How a nanobody meets ribosomal protein S6, one change at a time

The target is ribosomal protein S6 from Glaucocystis, a protein of the small ribosomal subunit; the stretch used here may be only one domain of it.

Target sequence: MSITTLKKLQNLNDYETVYILKPDLTASSIMEDIQKYQSLLLEKGADKFIIQNRGKCELVNPVNKFTYGVYVQMNYKAEGKIISLLEKALRLNENVLRFLTIKK

The binder is a nanobody, a single antibody domain that meets its target mainly through three loops, called CDR1, CDR2 and CDR3.

Starting binder sequence: QVQLVETGGGLVQAGGSLRLSCVASGGTSSIWRMGWFRQAPGKERDFVAGIIILLGIKYYQDSVKGRFTISRDNAKNTVYLQMNSLKPEDTAVYYCKADVLLNIPELISGDVWGRGTLVTVSS

Computed backbone of the complex, before any changes:
């Protein structure tokens, strides 16, 4: 096992990112967004993905026109420094209503 | 620190209703998600319903959507599961789960489970 591999294993943390997509997206648009975020993380060395589309969720305090969204949960191992890249991408995507990343 | 106690289980006829309660104590301000899971004999623990407090969302397993309602009383640190139109297939031990922030600046989380409450639905 190389020094680079050992360093990578020591830097990996368990993360859970939840993001809520607009309810009016097509199934293909939802899949494109999921694949985009997975690919971004894979390119930066993340692995051990478990990605769940948990379907329609109720927004408890709807301030705008959205009362529902699509709940996607992504569990993965990654270096902490790439979380800011993921969250920047989520913030810029108009399809994403809300998101939260939790370190496990 | 955080402890969860479920109540409200029991025996009920098919088509009936039950309301489960999960009371949280000890460090409850750090709870960011609560939910209900169930385990039928010989099966894995299965998700039922959840509320992500930090995101303000509720979500449900498809098989209970429209029949079960999750709700939260912030003042009592209690989450409820109102179960209507119960079926024999809903028979299981129901567990409350809380996801708890162990370190708020870095959003590091752990989880806590209750001991469970038995729900039996007879035909």
């Amino acid at each position: 096992m190389s020094i680079t591999t050992l360093k990578k294993l020591q830097n990996l943390n368990d993360y859970e990112t939840v993001y809520i997509l607009k309810p009016d997206l097509t199934a293909s648009s939802i899949m494109e967004d999921i694949q985009k975020y997975q690919s971004l993380l894979l390119e930066k060395g993340a692995d051990k993905f478990i990605i769940q589309n948990r379907g329609k969720c109720e927004l408890v305090n709807p301030v705008n026109k959205f009362t529902y969204g699509v709940y996607v949960q992504m569990n993965y191992k990654a270096e902490g420094k790439i979380i800011s890249l993921l969250e920047k991408a989520l913030r810029l995507n108009e399809n994403v209503l809300r998101f939260l990343t939790i370190k496990k | 620190q955080v402890q969860l106690v479920e109540t409200g289980g029991g025996l009920v006829q098919a088509g009936g209703s039950l309301r489960l309660s999960c009371v949280a104590s000890g460090g409850t301000s750090s709870i960011w998600r609560m939910g209900w899971f169930r385990q039928a004999p010989g099966k894995e623990r299965d998700f039922v319903a959840g509320i992500i407090i930090l995101l303000g969302i509720k979500y449900y397993q498809d098989s209970v959507k429209g029949r079960f309602t999750i709700s939260r009383d912030n003042a009592k640190n209690t989450v409820y599961l109102q179960m209507n139109s119960l079926k024999p297939e809903d028979t299981a031990v129901y567990y409350c789960k809380a996801d708890v922030l162990l370190n708020i600046p870095e959003l590091i989380s752990g989880d806590v489970w209750g001991r469970g409450t038995l729900v039996t639905v007879s035909s």

Residues are numbered straight along each chain, not by an antibody scheme. The structures and the outcomes below are all computed, not measured, so nothing here is an experimental finding, and whether any of these designs really binds is unknown.

The site on the target is mostly a face of strands. Val18, Ile20, Tyr71, Phe99, Leu100 and Ile102 give it a greasy middle. Around them lie charges: the acids Glu16 and Glu58, and the bases Arg54, Arg98, Lys103 and Lys104. In the starting model, the binder's CDR1 brings Trp32 against target Leu100 and Ile102, and Arg33 to target Glu16. CDR2 lays Ile52, Leu54, Leu55 and Ile57 over the greasy middle, while its Gly56 and Lys58 pair backbone to backbone with target Val60 and Glu58. CDR3 pairs with the backbone of target Lys103 through Leu107 and Ser109. This starting design is the first baseline, and each variant is compared with the baseline of its moment.

Would changing arginine 33 to threonine make the binder better? Probably not; it looks far worse, and the baseline stays. In the baseline, the binder's Arg33 forms a salt bridge with target Glu16 and a hydrogen bond to target Tyr71, though it also sits near the like-charged Lys104. For the variant, the model finds no placement it trusts, so there are no new contacts to read. Threonine is short and uncharged, so the likely reason is that Glu16 loses its partner.

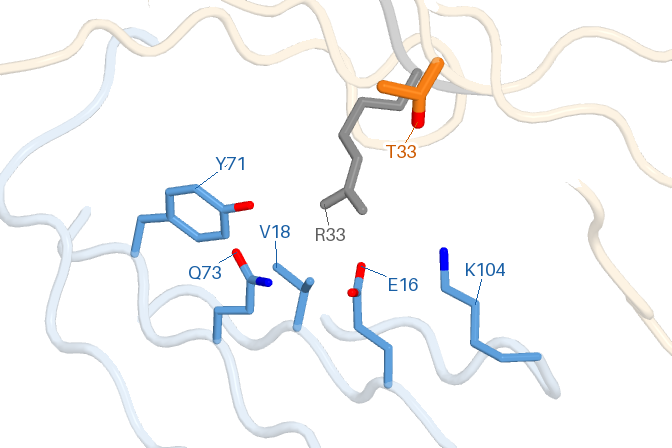
Arginine 33 to threonine in the binder, with target residues Glu16, Val18, Tyr71, Gln73 and Lys104; the old side chain is gray, the new one orange and the target blue. Throughout, dashed lines are the polar contacts of just the one model drawn; only those that persist from model to model count as bonds in the text.

Real talk: is the combination of lysine 58 to arginine, aspartate 99 to asparagine and leucine 101 to isoleucine bad news for binding? Yes, predicted binding suffers, and the baseline stays. Arg58 keeps the backbone pairing with target Glu58 and the contacts with Glu58 and Val60, and even adds a salt bridge to Glu58. Residue 99 has no steady contact before or after, residue 101 loses a faint touch on target Ile102, and the binder's Tyr59 lets go of target Arg54. The contacts don't single out a culprit, but the extra salt bridge evidently does not rescue the trio.

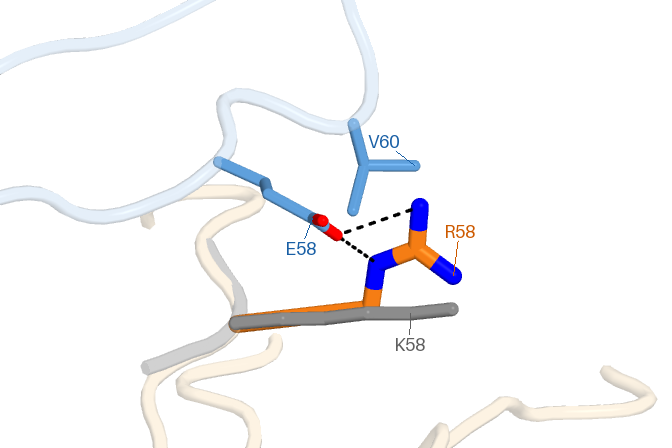
Lysine 58 to arginine in the binder, beside target residues Glu58 and Val60.

Predict the direction in which arginine 33 to isoleucine shifts affinity for the target. Downward; affinity likely drops a long way, and the baseline stays. Again the salt bridge with target Glu16 and the hydrogen bond to target Tyr71 are at stake, and again the model offers no trustworthy placement for the variant. Isoleucine is bulkier than threonine but equally uncharged, which suggests that filling space here does not replace the positive charge.

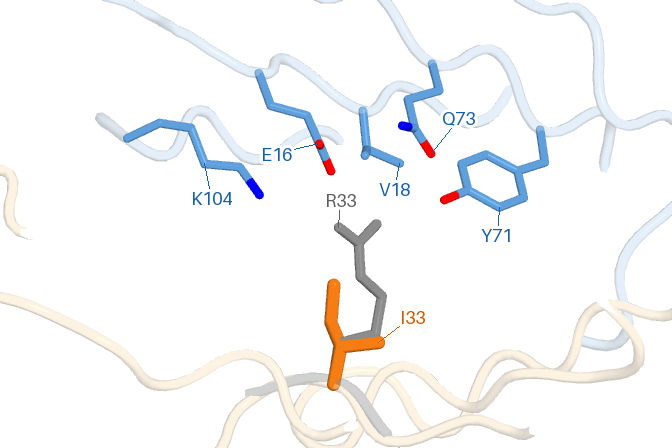
Arginine 33 to isoleucine in the binder, laid onto the earlier design's pose, with target residues Glu16, Val18, Tyr71, Gln73 and Lys104.

For a short report, what is the expected effect of lysine 58 to isoleucine on binding? It is expected to enhance binding, and this variant becomes the new baseline. The contacts hardly explain it: Ile58 keeps the same backbone pairing with target Glu58 and still rests against Glu58 and Val60, just as Lys58 did. One plausible reason is that an uncharged, greasy side chain gives up less than lysine when it is shielded from water beside Val60.

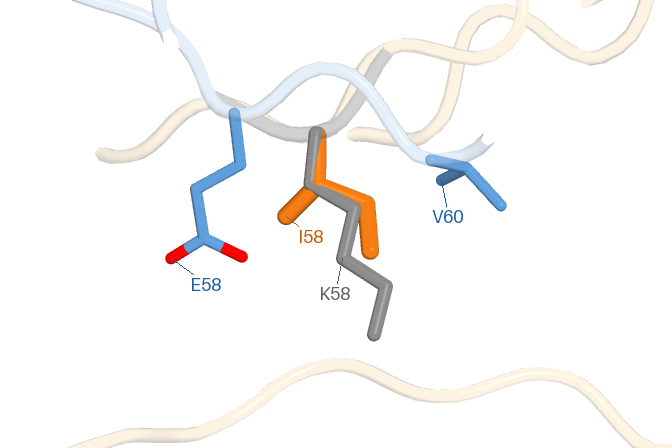
Lysine 58 to isoleucine in the binder, beside target residues Glu58 and Val60.

Is the variant with leucine 54 to alanine, isoleucine 58 to leucine and isoleucine 108 to serine going to bind the target worse? Yes, far worse by prediction, so the baseline stays. Leu54 rests on target Leu100, while Ala54 only grazes it. Leu58 keeps every contact of Ile58, and Ser108 still lies against target Lys103. There are even gains: the binder's Ile57 reaches target Leu59, and its Glu106 forms a salt bridge with Lys103. The smaller side chain at 54 is the visible loss and may be the cause, though nothing here isolates it.

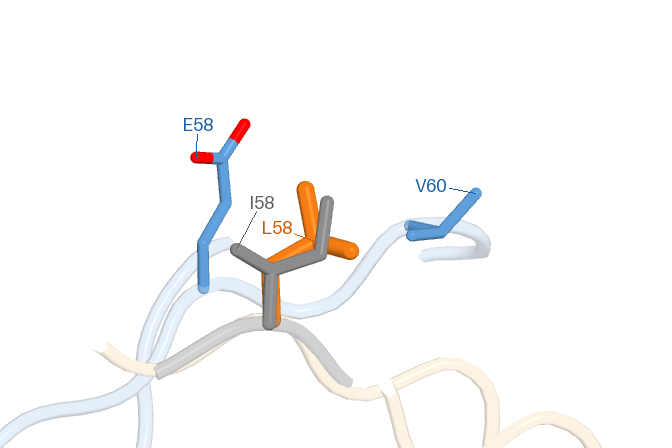
Isoleucine 58 to leucine in the binder, beside target residues Glu58 and Val60.

What is the verdict on isoleucine 31 to leucine, aspartate 99 to glutamate and asparagine 103 to serine, made together? Beneficial, by prediction, and the trio is carried forward into a new baseline. Asp99 merely grazes target Lys104, whereas Glu99 forms a salt bridge with it. Residues 31 and 103 have no steady target contact before or after. Glutamate is one carbon longer than aspartate, which may be what lets its charge reach the lysine, but the credit belongs to the three substitutions jointly.

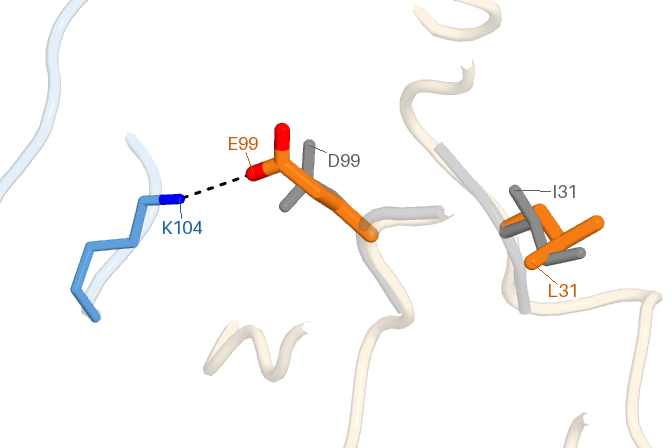
Aspartate 99 to glutamate and isoleucine 31 to leucine in the binder, with target residue Lys104.

Would isoleucine 58 to lysine, glutamate 99 to aspartate and glutamate 106 to leucine make the binder better? Probably not; the variant looks worse, and the baseline stays. Lys58 keeps the contacts of Ile58 with target Glu58 and Val60. Asp99 falls back to grazing target Lys104, without the salt bridge, and Leu106 loses a faint touch on target Lys103. Two of these changes undo earlier gains, so the result is consistent with them, and the lost charge pair is the likeliest contributor that the contacts show.

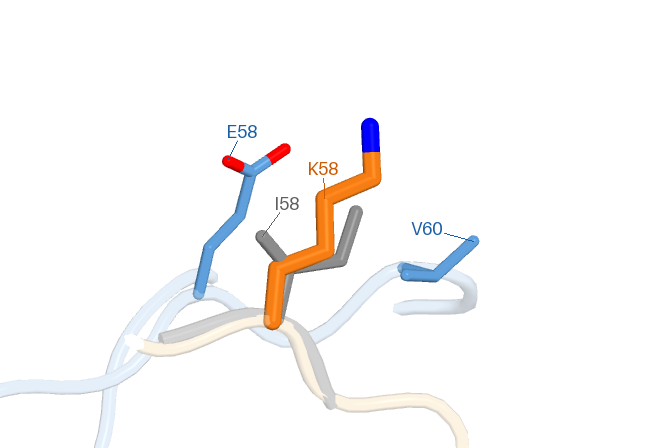
Isoleucine 58 to lysine in the binder, beside target residues Glu58 and Val60.

Is it bad news for binding when leucine 54 becomes glycine, isoleucine 58 becomes lysine and isoleucine 104 becomes serine? Yes, predicted binding suffers badly, and the baseline stays. Gly54 has no side chain to set against target Leu100, and the contact vanishes. Lys58 holds the same contacts as Ile58, and residue 104 touches nothing steadily either way. Nearby, the binder's Gly56 loses a backbone hydrogen bond to target Arg98. The missing bulk at 54 is a reasonable suspect, but it is not tested alone.

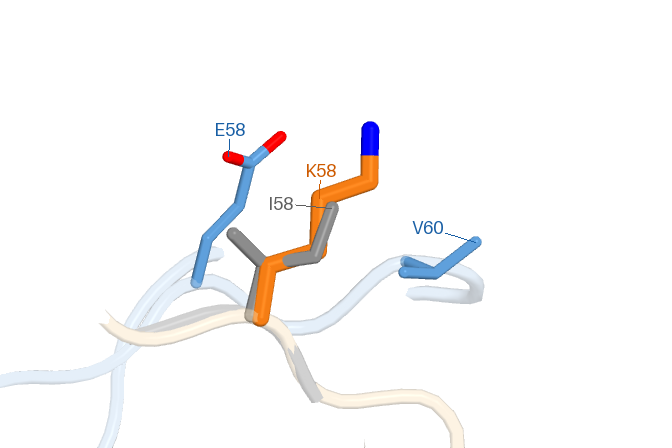
Isoleucine 58 to lysine in the binder, beside target residues Glu58 and Val60.

In which direction do arginine 33 to glutamate, isoleucine 52 to valine and leucine 107 to phenylalanine shift affinity together? Downward; affinity likely drops sharply, and the baseline stays. At stake are Arg33's salt bridge with target Glu16, Ile52's contacts with target Val18 and Tyr71, and Leu107's backbone pairing with target Lys103. The model gives no reliable placement for the variant, so the fate of each is unknown. Glu33 would set a negative charge where a positive one faced Glu16, and that reversal probably hurts.

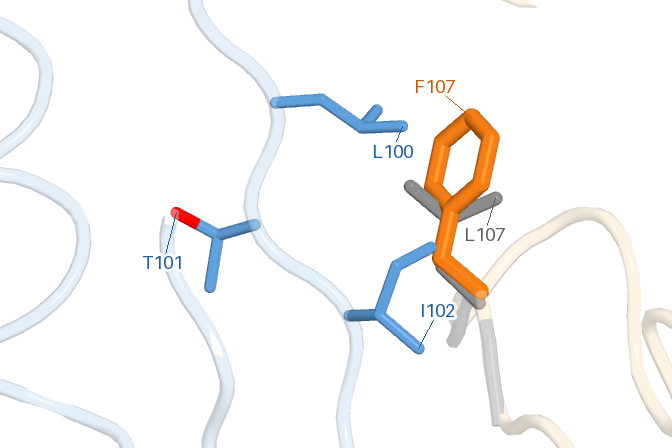
Leucine 107 to phenylalanine in the binder, with target residues Leu100, Thr101 and Ile102.

If a report needed one line, what would be the expected effect of isoleucine 58 to arginine, glutamate 99 to tyrosine and leucine 107 to asparagine? They are expected to diminish binding, and the baseline stays. Arg58 keeps the old contacts and adds a salt bridge to target Glu58. Asn107 keeps its backbone pairing with target Lys103, touches Ile102, and gains a side-chain hydrogen bond to the backbone of Thr101. Tyr99, however, has no steady contact where Glu99 held target Lys104. Tyrosine carries no negative charge to offer that lysine, which may outweigh the gains.

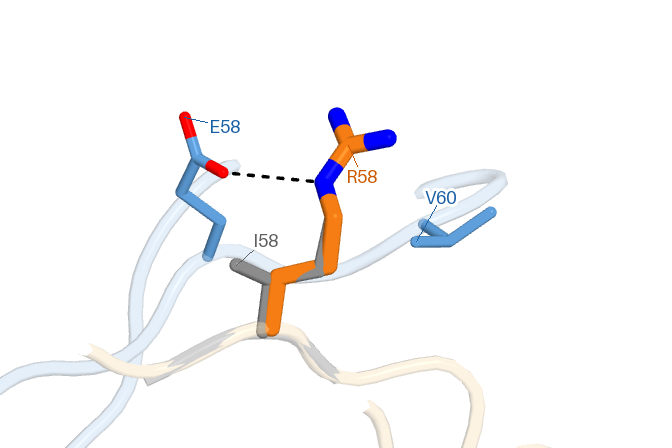
Isoleucine 58 to arginine in the binder, beside target residues Glu58 and Val60.

Is the variant with arginine 33 to serine, serine 109 to glycine and aspartate 111 to arginine going to bind the target worse? Yes, far worse by prediction, and the baseline stays. This time there is a pose to read: Ser33 makes no steady contact, so the salt bridge to target Glu16 and the hydrogen bond to Tyr71 are both gone. Gly109 keeps its backbone pairing with target Lys103, while Arg111 comes near the like-charged Lys104. Losing the charge at 33 is the likely main harm, though the three changes come as a set.

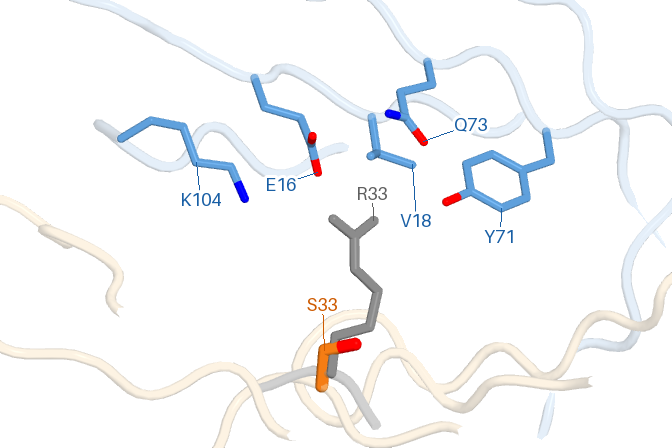
Arginine 33 to serine in the binder, with target residues Glu16, Val18, Tyr71, Gln73 and Lys104.

And the verdict on proline 105 to arginine? Neutral; predicted binding is about the same, and the baseline stays. Neither Pro105 nor Arg105 has a steady contact with the target, so the likely reason is simply that this side chain lies outside the interface.

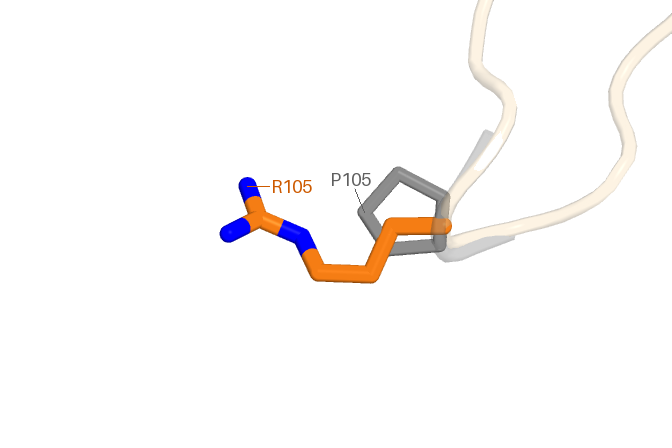
Proline 105 to arginine in the binder, with no target residue close enough to be drawn.

Would isoleucine 57 to methionine, leucine 107 to phenylalanine and serine 109 to aspartate make the binder better? Probably not; it looks far worse, and the baseline stays. Met57 keeps target Ile20, Cys57 and Tyr71 but loses Leu59. Asp109 keeps its backbone pairing with target Lys103 and adds a salt bridge to Lys104. Phe107, by contrast, loses its backbone pairing with Lys103 and only brushes past it, and Gly56 gives up its bond to target Arg98. Phenylalanine's larger ring may fit poorly at 107, but the set leaves that unproven.

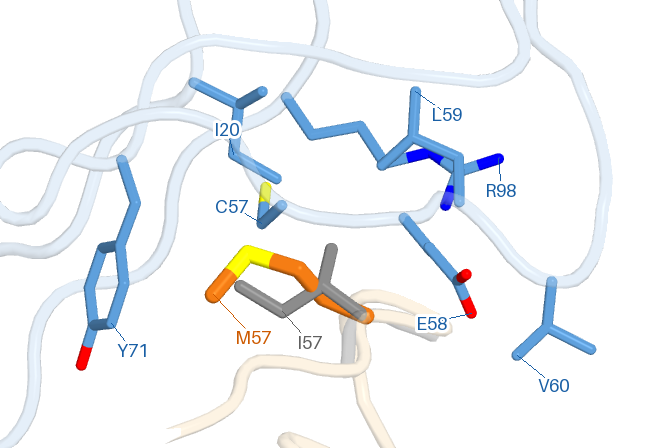
Isoleucine 57 to methionine in the binder, with target residues Ile20, Cys57, Glu58, Leu59, Val60, Tyr71 and Arg98.

Is glutamate 99 to serine, on its own, bad news for binding? Yes, predicted binding suffers, and the baseline stays. Ser99 makes no steady contact, so the salt bridge with target Lys104 disappears. Arg33 also loses its hydrogen bond to target Tyr71, and Tyr59 its contact with target Arg54. Serine is short and uncharged, so the lost attraction to Lys104 is the simplest explanation.

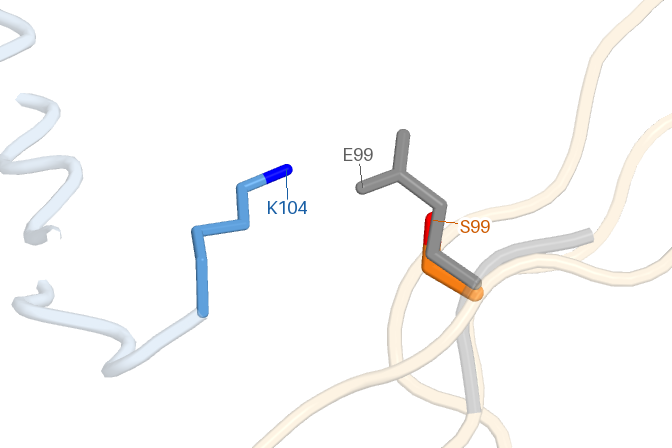
Glutamate 99 to serine in the binder, with target residue Lys104.

Predict where affinity goes when arginine 33 becomes lysine, isoleucine 52 becomes arginine and tyrosine 59 becomes glycine. Downward; a large drop is likely, and the baseline stays. The model has no dependable placement for this variant, so the new contacts cannot be described. Lys33 keeps the positive charge, but Arg52 would put a charge where Ile52 met target Val18 and Tyr71, and Gly59 removes the ring that touched Arg54 and Tyr71. A charge in that greasy spot probably costs a good deal, but the shares cannot be separated.

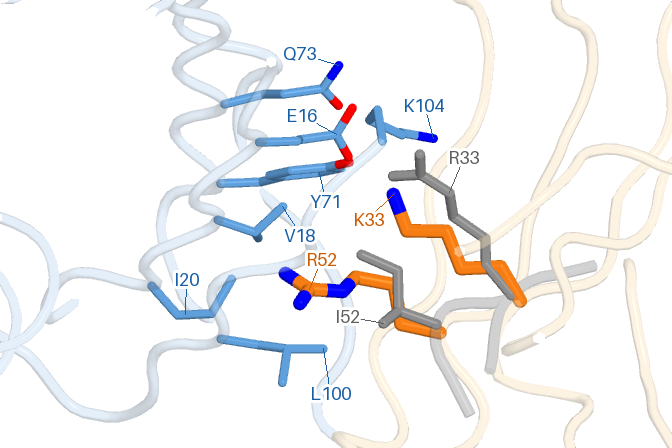
Arginine 33 to lysine and isoleucine 52 to arginine in the binder, laid onto the earlier design's pose, with target residues Glu16, Val18, Ile20, Tyr71, Gln73, Leu100 and Lys104.

What is the expected effect on binding of leucine 54 to alanine, glycine 56 to aspartate and isoleucine 58 to asparagine? They are expected to diminish it strongly, and the baseline stays. Asp56 keeps both backbone bonds, to target Val60 and Arg98, and Asn58 gains a hydrogen bond to target Glu58 while losing its contact with Val60. Ala54 again only grazes target Leu100. Less greasy surface at 54 and 58 is a plausible reason, shared between them.

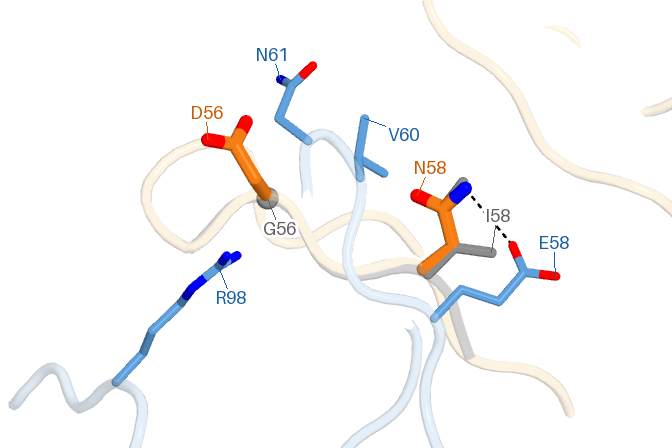
Glycine 56 to aspartate and isoleucine 58 to asparagine in the binder, with target residues Glu58, Val60, Asn61 and Arg98.

Does the variant with isoleucine 52 to leucine, leucine 54 to alanine and leucine 107 to isoleucine bind the target worse? Yes, far worse by prediction, and the baseline stays. Leu52 still meets target Val18 and Tyr71, and Ile107 keeps its backbone pairing with Lys103 while adding Ile102. The losses are Leu54's firm contact with target Leu100 and Gly56's bond to Arg98. The smaller alanine is once more the likely weak point, though not an isolated one.

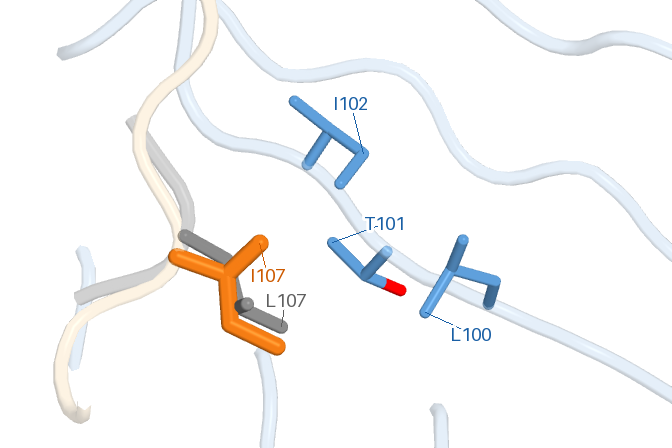
Leucine 107 to isoleucine in the binder, with target residues Leu100, Thr101 and Ile102.

What of tryptophan 32 to tyrosine, glutamate 106 to tyrosine and isoleucine 108 to lysine? Beneficial, by prediction, and the variant becomes the baseline. Tyr32 keeps target Leu100 and Ile102 and adds a hydrogen bond to Glu16. Tyr106, where Glu106 had barely reached Lys103, now covers Leu100 and Ile102 and pairs with the backbone of Lys103. Lys108 gains a similar pairing, despite sitting near the like-charged Lys104. Glu99 loses its salt bridge with Lys104 in exchange. Tyrosine's mix of aromatic ring and polar group probably suits this mixed surface, but the three share the credit.

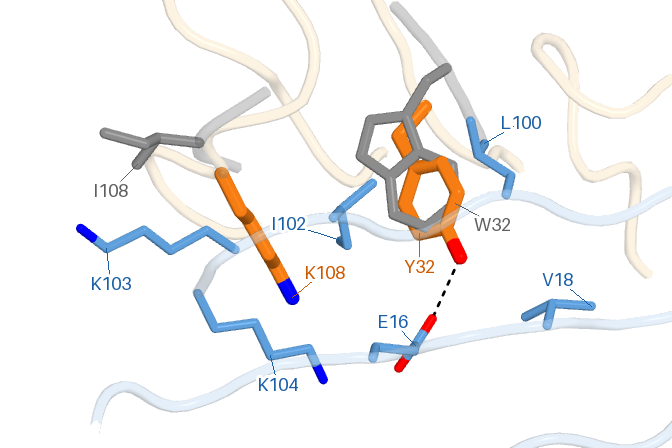
Tryptophan 32 to tyrosine and isoleucine 108 to lysine in the binder, with target residues Glu16, Val18, Leu100, Ile102, Lys103 and Lys104.

That variant is the overall best, predicted to bind far better than the start. It differs from the start at positions 31, 32, 58, 99, 103, 106 and 108.

Final binder sequence: QVQLVETGGGLVQAGGSLRLSCVASGGTSSLYRMGWFRQAPGKERDFVAGIIILLGIIYYQDSVKGRFTISRDNAKNTVYLQMNSLKPEDTAVYYCKAEVLLSIPYLKSGDVWGRGTLVTVSS

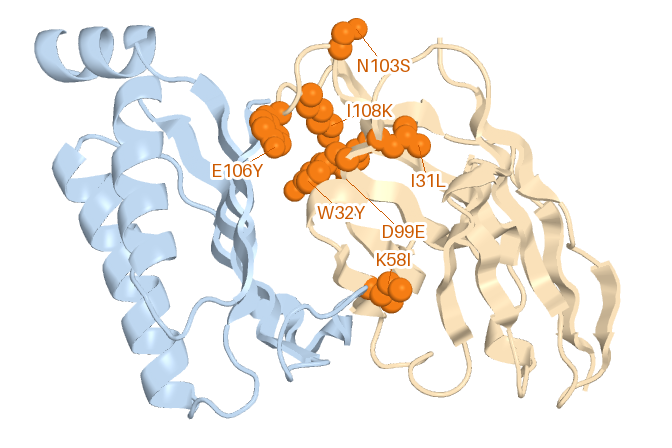
The whole final complex, with the target in pale blue, the binder in pale orange and the side chains that differ from the start as orange spheres.

What does this target want from a binder? The predictions favor arginine at 33, facing target Glu16. Threonine and isoleucine each fail there alone, and serine, glutamate and lysine fail in company, so lysine's own effect stays open. They favor a full-sized greasy side chain at 54, against target Leu100: every variant with alanine or glycine there falls far behind, though always alongside other changes. At 52, isoleucine against target Val18 and Tyr71 is the safe choice, since all its replacements sit in losing sets.

At 58, beside target Val60, isoleucine beats lysine in a direct comparison, and variants with arginine, lysine or asparagine there all lose, even when they gain a bond to Glu58. At 99, glutamate is favored over serine while it can reach target Lys104, but the final model lacks that salt bridge and puts Glu99 near Glu16, so its value there is uncertain. Tyrosines at 32 and 106 and lysine at 108 are favored as a group.

What the predictions advise against is removing the charge at 33, shrinking 54, or trusting one new polar bond to make up for losses elsewhere. Leucine 107 is best left alone, since no set that changes it succeeds, while position 105 seems free to vary.